# Side-chain edits in a minibinder for 7,8-dihydroneopterin aldolase

Our target was 7,8-dihydroneopterin aldolase from Flavobacteriaceae.

Target sequence: MGKIILKNVRCYSFHGCLKEESIVGSDYLVNLKVWGDLKKSASSDELADTIDYVLLNHIIKTEMSKPSKLLETVAQRINEKIFQKEPRVTKSVVTITKVCPPINGDVEGVSVKLKKKRDSKF

Starting binder sequence: NNNSSESPAYRKLQRKRSKRRIRILFKFVLGEGVDGQKLLDQFLGDPKGMIEYIKSVEVSPYKNIYKNMLIQIMRKLSRLL

Here is the predicted structure of the unmutated complex.
């Protein structure tokens, strides 16, 4: 069991419940951890045998480009798409941080974290 | 070293995006009739003075969250300049 981490993937997106958020946009940081068996790729040194972090980054960028009211909605879409596109992933944890959020207070960011595990199959 | 973690192209993009957000937020906070570009130019010429000015502006309770957002973005952009 190995883990692949994408740290602070930078996105500029238009999520949020406030109408001005859909106009102004916000900076987001997406952190992703995925778990899967990396023994085969570690032995073969073949790109086709590993969990492709270029694919993971593309999934993040694509789903973050689709505005939503709630960040957990986007986080759920990212987890679902990862499991759909990469069968070798057994667990995925997505953290989405809205930087400089429009709230009262000196808050650097607001984060939503969602976890997904692959269900057992027959 | 925080400068080594960001490319020049990314920093240029961040500055451009921050300037756009500031122009729009000036209009939202101060009124649609203000010249957002002129105010942005004033901010770029005197960041501390313009931040203190915005902090002093009284706004409706609804607009206060956007005033705070504007101040945070202004501070962030001034560090990138």
């Amino acid at each position: 069991m190995g883990k692949i981490i994408l740290k602070n993937v930078r996105c500029y997106s238009f999520h949020g419940c406030l109408k001005e958020e859909s106009i102004v946009g916000s900076d987001y940081l997406v952190n992703l951890k995925v778990w899967g068996d990396l023994k085969k790729s570690a032995s073969s040194d073949e790109l086709a045998d590993t969990i492709d972090y270029v694919l993971l980054n593309h999934i993040i960028k694509t789903e973050m480009s689709k505005p939503s009211k709630l960040l957990e909605t986007v986080a759920q879409r990212i987890n679902e798409k990862i499991f759909q596109k990469e069968p070798r992933v057994t667990k995925s944890v997505v953290t989405i941080t809205k930087v400089c959020p429009p709230i009262n207070g000196d808050v650097e960011g607001v984060s939503v974290k969602l976890k997904k595990k692959r269900d057992s199959k027959f | 070293n925080n400068n080594s973690s960001e490319s020049p192209a990314y920093r240029k993009l961040q500055r451009k995006r921050s300037k756009r957000r500031i122009r729009i937020l000036f209009k939202f906070v101060l009124g649609e009739g203000v010249d957002g570009q002129k105010l942005l130019d004033q901010f770029l010429g005197d960041p501390k003075g313009m931040i203190e000015y915005i902090k002093s502006v009284e706004v409706s309770p609804y607009k206060n969250i956007y005033k705070n957002m504007l101040i945070q973005i202004m501070r962030k952009l001034s560090r990138l300049l």

Every structure here was predicted, and every verdict on binding was computed from those structures rather than measured.

## Design 1

We began with the starting binder as our baseline and the edit Glu6 to Tyr. The glutamate sat in a loop and only grazed the target's Arg10.

This edit was predicted to be neutral and was not kept. Tyrosine made equally little contact, although elsewhere the binder's Lys76 gained a salt bridge with target Asp27.

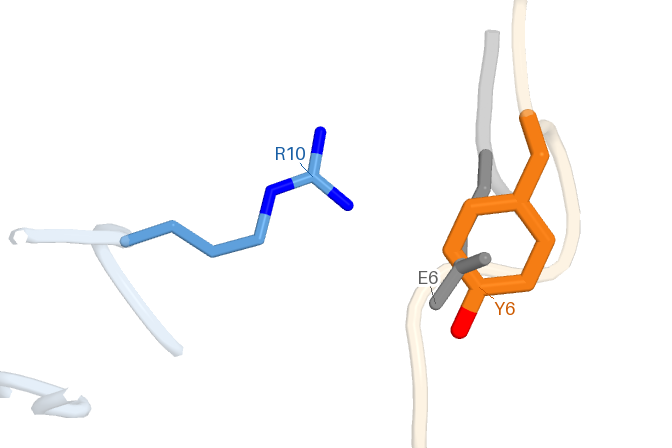
Glu6 to Tyr beside target Arg10, with the old side chain in gray, the new one in orange and the target in blue. Dashes in these pictures mark polar contacts in a single prediction; the text counts only contacts that most of the models share.

## Design 2

Next came Lys76 to Ile in helix 4, where the lysine brushed the target's Val99.

Predicted binding hardly moved, and the baseline stood. Isoleucine just reached target Cys100, so neither side chain seemed to contribute much in this setting.

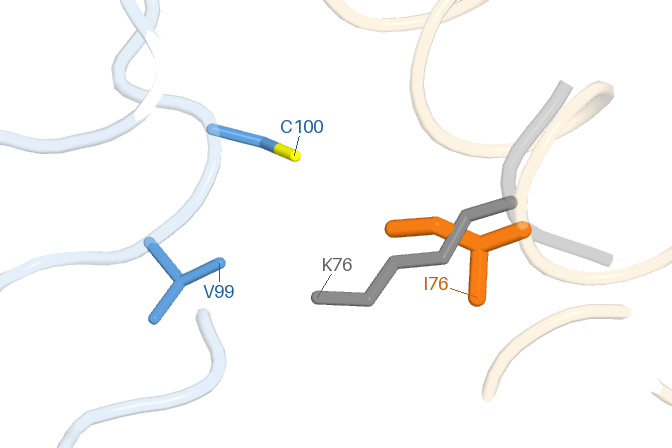
Lys76 to Ile, with target Val99 and Cys100.

## Design 3

Here Glu6 to Trp was paired with Ile24 to Ser. Glu6 lay at the fringe of target Arg10, while Ile24, in helix 1, lightly touched target Ile23 and Val24.

The result was a far poorer predicted binder, with no reliable placement on the target. Losing a hydrophobic side chain at position 24 may have mattered, but the two edits could not be judged separately.

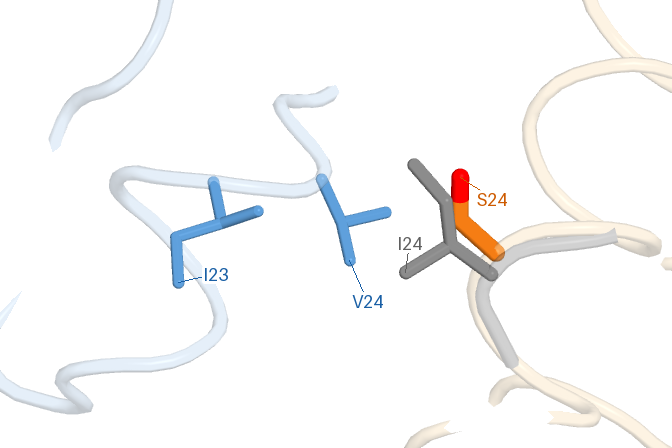
Ile24 to Ser, with target Ile23 and Val24.

## Design 4

Arg20 to Thr came with Gln72 to Tyr. From helix 1, Arg20 hydrogen-bonded to the backbone of target Ile23 and Val24; from helix 4, Gln72 rested against target Cys100.

Together they were predicted to be deleterious, and the binder's position became uncertain. Threonine was probably too short to reach that backbone, though the bulky tyrosine could also have been responsible.

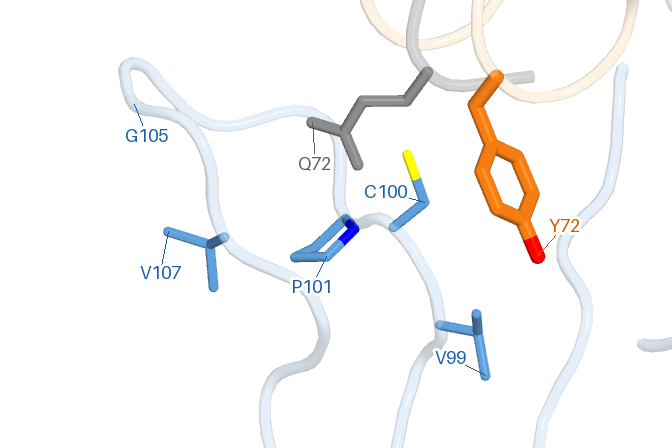
Gln72 to Tyr, near target Cys100, Pro101 and Val107.

## Design 5

What about Met69 to Gln? This helix 4 methionine lay against Pro102 in a target loop.

The edit was predicted to be beneficial, and it entered the baseline. Glutamine kept the proline contact and added a hydrogen bond to the backbone of target Cys100, while the binder's Tyr66 now also met target Pro102. An amide can satisfy exposed backbone groups, which may have helped in this particular background.

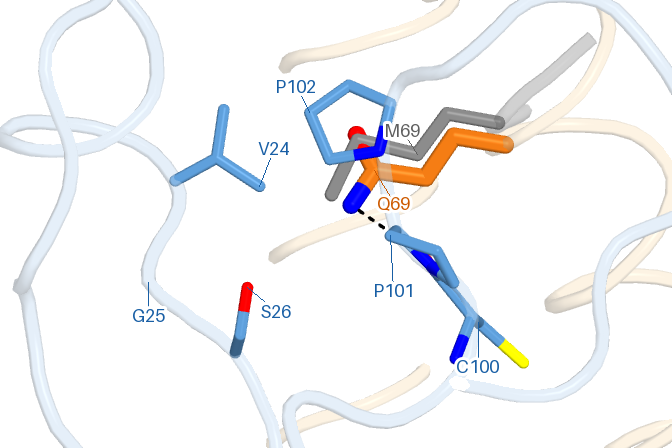
Met69 to Gln, facing target Cys100, Pro101 and Pro102.

## Design 6

One helical turn away, Tyr66 to Phe removed a single hydroxyl. The tyrosine had nestled against target Leu18, Glu20 and Pro102 and hydrogen-bonded to that glutamate.

This design was a far better predicted binder and became the baseline. Phenylalanine lost the hydrogen bond but kept the packing, and the binder's Tyr62 now packed against target Glu20. Perhaps this largely hydrophobic site made the hydroxyl costlier to bury than its bond was worth.

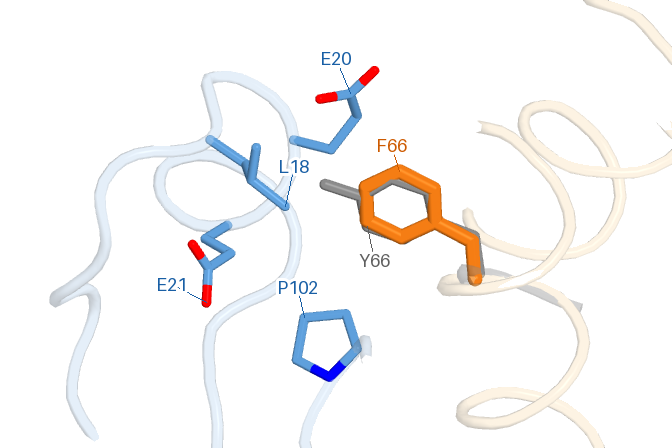
Tyr66 to Phe, among target Leu18, Glu20 and Pro102.

## Design 7

With Phe66 in place, Gln69 to Met restored the starting residue. The glutamine had been bonding to the backbone of target Cys100 and touching target Pro101 and Pro102.

The reversal was predicted to be neutral, so Gln69 stayed. Methionine retained only the Pro102 contact, a loss that the outcome did not reflect. Glutamine's earlier advantage apparently depended on its surroundings.

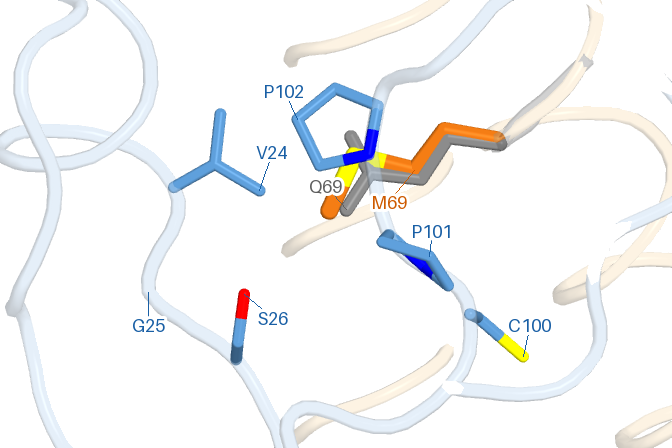
Gln69 to Met, beside target Cys100, Pro101 and Pro102.

## Design 8

Back in the binder's loop, Glu6 to Lys reversed a charge. In this baseline, the glutamate lay against target Arg10 and formed a salt bridge with it.

We got neither a better nor a poorer predicted binder, and Glu6 remained. Lysine still touched the arginine without the bridge, suggesting that this ion pair was worth little.

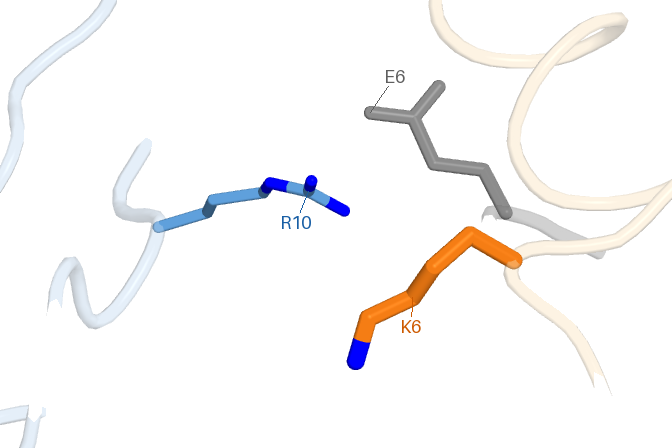
Glu6 to Lys, next to target Arg10.

## Design 9

Glu6 to Lys then appeared alongside Gln69 to Gly. Glu6 had paired with target Arg10, and Gln69 had engaged the target loop from Cys100 to Pro102.

The combination was predicted to be strongly deleterious, leaving no dependable bound arrangement. Because Lys6 alone had been tolerated, suspicion fell on glycine, which offers no side chain for packing and tends to destabilize helices.

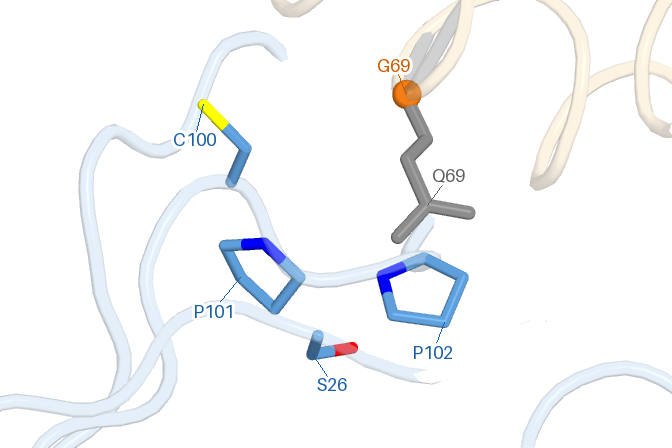
Gln69 to Gly, with target Ser26, Cys100, Pro101 and Pro102.

## Design 10

Ile65 to Leu moved a side-chain branch in helix 4. The isoleucine had sat against the target's Pro102 and Ile103.

Leucine gave a better predicted binder and was carried forward. It held both contacts and also reached target Asn104. Since the two residues are alike in size and hydrophobicity, shape was a likely explanation, perhaps aided by leucine's greater preference for helices.

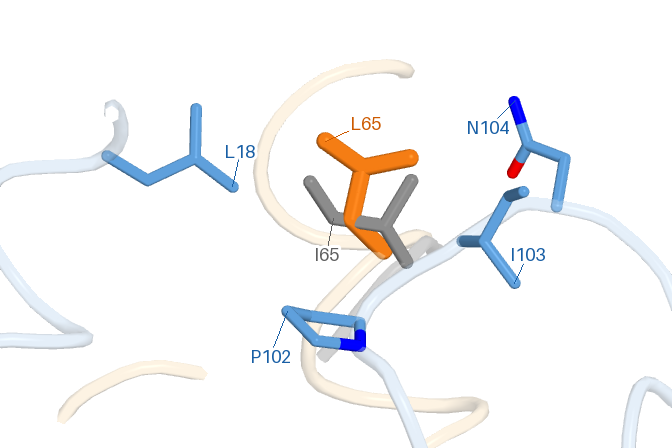
Ile65 to Leu, along target Pro102, Ile103 and Asn104.

## Design 11

Next door, Phe66 to Asn put a small amide in place of the ring that contacted target Leu18, Glu20 and Pro102.

This was a much poorer predicted binder, and it could not be placed with confidence. Taken with the tyrosine comparison, the result suggested that the site favored a large, nonpolar side chain.

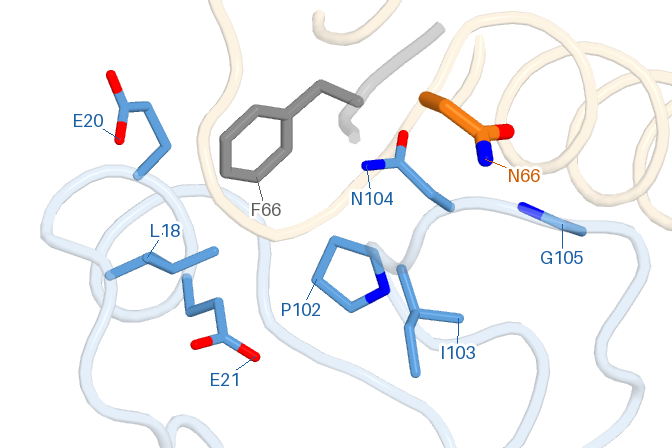
Phe66 to Asn, laid onto the earlier design's pose near target Leu18, Glu20 and Pro102.

## Design 12

Two helix 4 neighbors changed together: Gln72 to Ser and Ile73 to Met. Gln72 touched target Cys100 and hydrogen-bonded to the backbone of target Val107, while Ile73 only skimmed that cysteine.

The pair was predicted to be deleterious and was dropped. Both new residues contacted Cys100, but the Val107 bond disappeared. Among other shifts, the binder's Arg20 traded its bond to the backbone of target Val24 for one to target Tyr12. Serine's short reach was a plausible cause, though neither edit was tested alone.

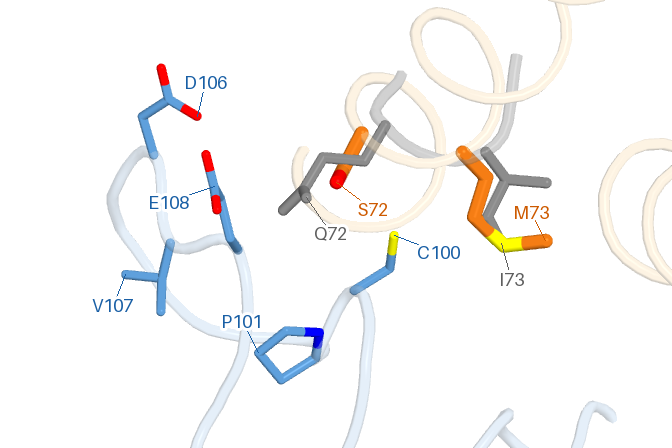
Gln72 to Ser and Ile73 to Met, near target Cys100 and Val107.

## Design 13

Over in helix 1, we had Arg21 to Gln and Phe28 to Ile. Arg21 leaned on target Tyr12 and Val24 and formed a salt bridge with target Asp27. Phe28 covered target Glu20, Ile23 and Val24.

A better predicted binder emerged, and both edits joined the baseline. Gln21 kept the packing and hydrogen-bonded to target Tyr12 and the backbone of target Gly25, while Ile28 touched only target Glu20. The binder's Lys76 took over the Asp27 bridge, and its Gln69 picked up target Pro101. The rearranged polar contacts may have helped, but the credit belonged to the pair.

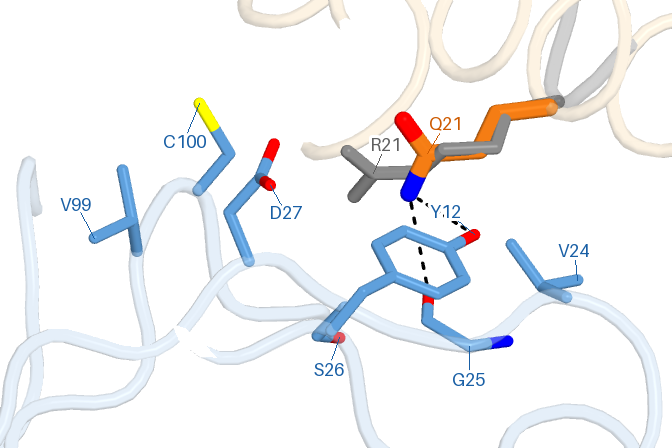
Arg21 to Gln, among target Tyr12, Val24, Gly25 and Asp27.

## Design 14

Met50 to Phe arrived with Asn64 to Gln. Met50, in helix 3, had no consistent contact with the target, whereas Asn64, in helix 4, hydrogen-bonded to target Asn104.

These edits were predicted to be neutral, and neither was retained. Phe50 also lacked a steady contact, and Gln64 scarcely reached Asn104, so that hydrogen bond appeared dispensable.

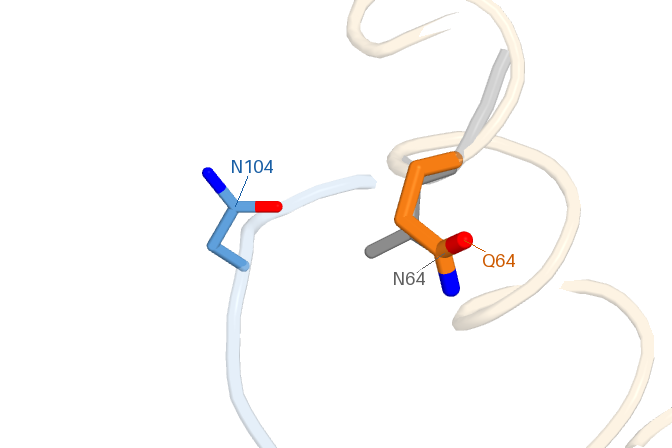
Asn64 to Gln, beside target Asn104.

## Design 15

Ile24 to Arg placed a long, charged side chain where isoleucine had rested on the target's Ile23.

That made a poorer predicted binder, and Ile24 stayed. Arg24 contacted target Ile23 and Val24 and bonded to the Ile23 backbone, but the binder's Arg20 lost its backbone bonds to both. The new arginine probably competed with its neighbor, a reminder to look beyond the edited residue.

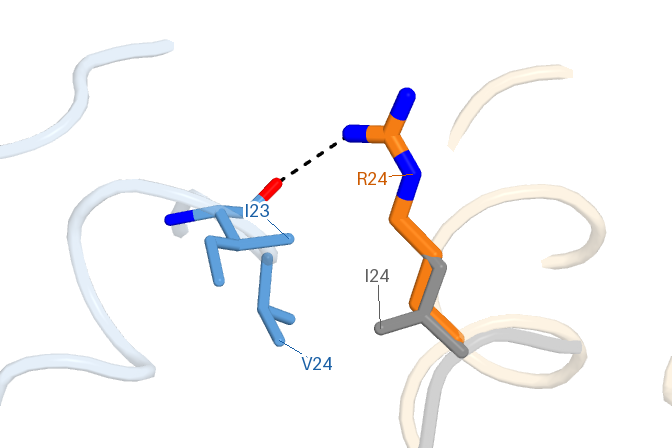
Ile24 to Arg, against target Ile23 and Val24.

## Design 16

Earlier in helix 1, Tyr10 to Val removed a ring that lay against the target's Arg10.

The change was predicted to be neutral, leaving the baseline as it was. Valine made no lasting target contact. As with binder position 6, touching this arginine seemed to count for little.

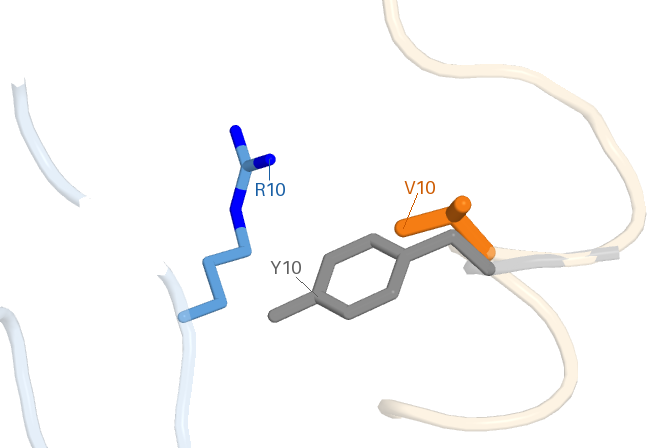
Tyr10 to Val, near target Arg10.

## Design 17

How about Gln69 to Leu? The glutamine was hydrogen-bonded to the backbone of target Cys100 and lay along target Pro101 and Pro102.

Leucine was predicted to be deleterious and was set aside. It touched only Cys100. The binder's Asn68 and Gln72 also lost their backbone bonds to target Ile103 and Val107, respectively, and its Ile73 came away from target Cys100. Since nonpolar methionine had been tolerated, leucine's branched shape was a likelier problem than the missing amide alone.

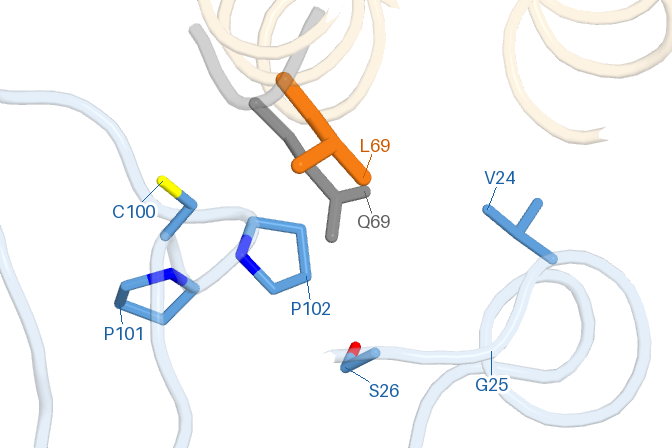
Gln69 to Leu, with target Cys100, Pro101 and Pro102.

## Design 18

Asn64 to His replaced the amide that hydrogen-bonded to the target's Asn104.

We saw a comparable predicted binder, and the baseline held. Histidine bonded to the same partner, presumably because its ring nitrogens could stand in for the amide.

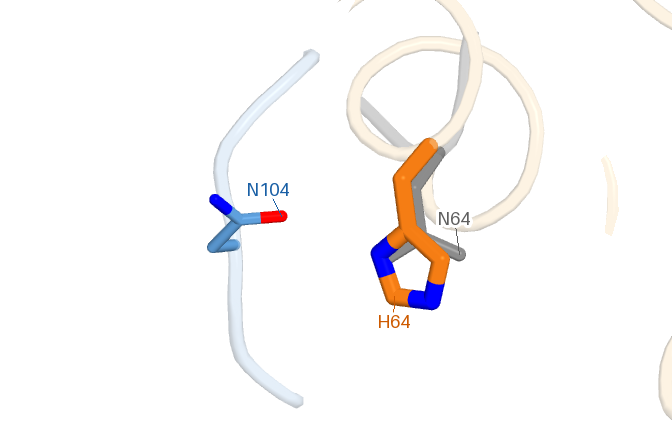
Asn64 to His, facing target Asn104.

## Design 19

Gln72 to Asn shortened the side chain that touched target Cys100 and bonded to the backbone of target Val107.

The shortening was predicted to be neutral, so Gln72 remained. Asparagine preserved both interactions, which suggested that either amide could span the gap.

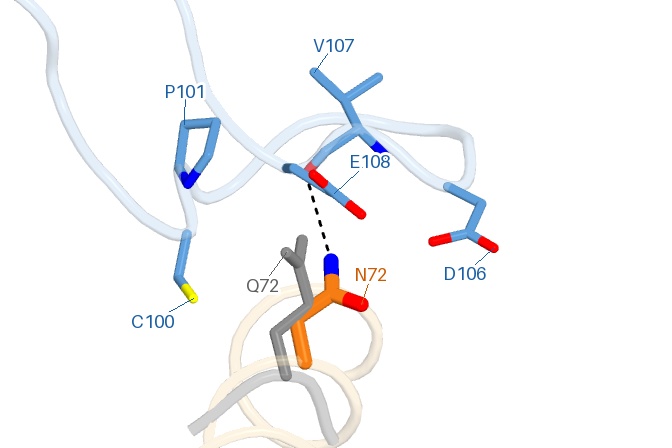
Gln72 to Asn, near target Cys100 and Val107.

## What this target wants from a binder

The best overall was design 13, a far better predicted binder than the start, with a confidently modelled interface. It carried Arg21 to Gln, Phe28 to Ile, Ile65 to Leu, Tyr66 to Phe and Met69 to Gln.

Final sequence: NNNSSESPAYRKLQRKRSKRQIRILFKIVLGEGVDGQKLLDQFLGDPKGMIEYIKSVEVSPYKNLFKNQLIQIMRKLSRLL

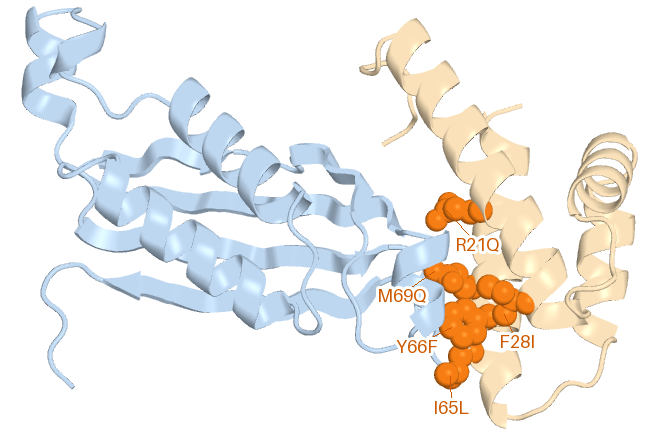
The whole final complex, with the target in pale blue, the binder in pale orange and side chains that differ from the start as orange spheres.

On binder helix 4, the predictions favored nonpolar packing: phenylalanine at 66 against target Leu18, Glu20 and Pro102, and leucine at 65 along target Pro102 to Asn104. Position 69 did best with a long, unbranched side chain, either glutamine or, alongside Phe66, methionine. Position 72 suited an amide that could reach the backbone of target Val107.

On helix 1, they favored keeping Arg20 bonded to the backbone of target Ile23 and Val24, with the binder's hydrophobic Ile24 beside it, and Gln21 and Ile28 taken together. Binder positions 6, 10 and 64 tolerated substitution.

The predictions argued against asparagine at 66, glycine or leucine at 69, and a competing arginine at 24. Side-chain fit and the preservation of neighboring contacts appeared to matter more than any single hydrogen bond.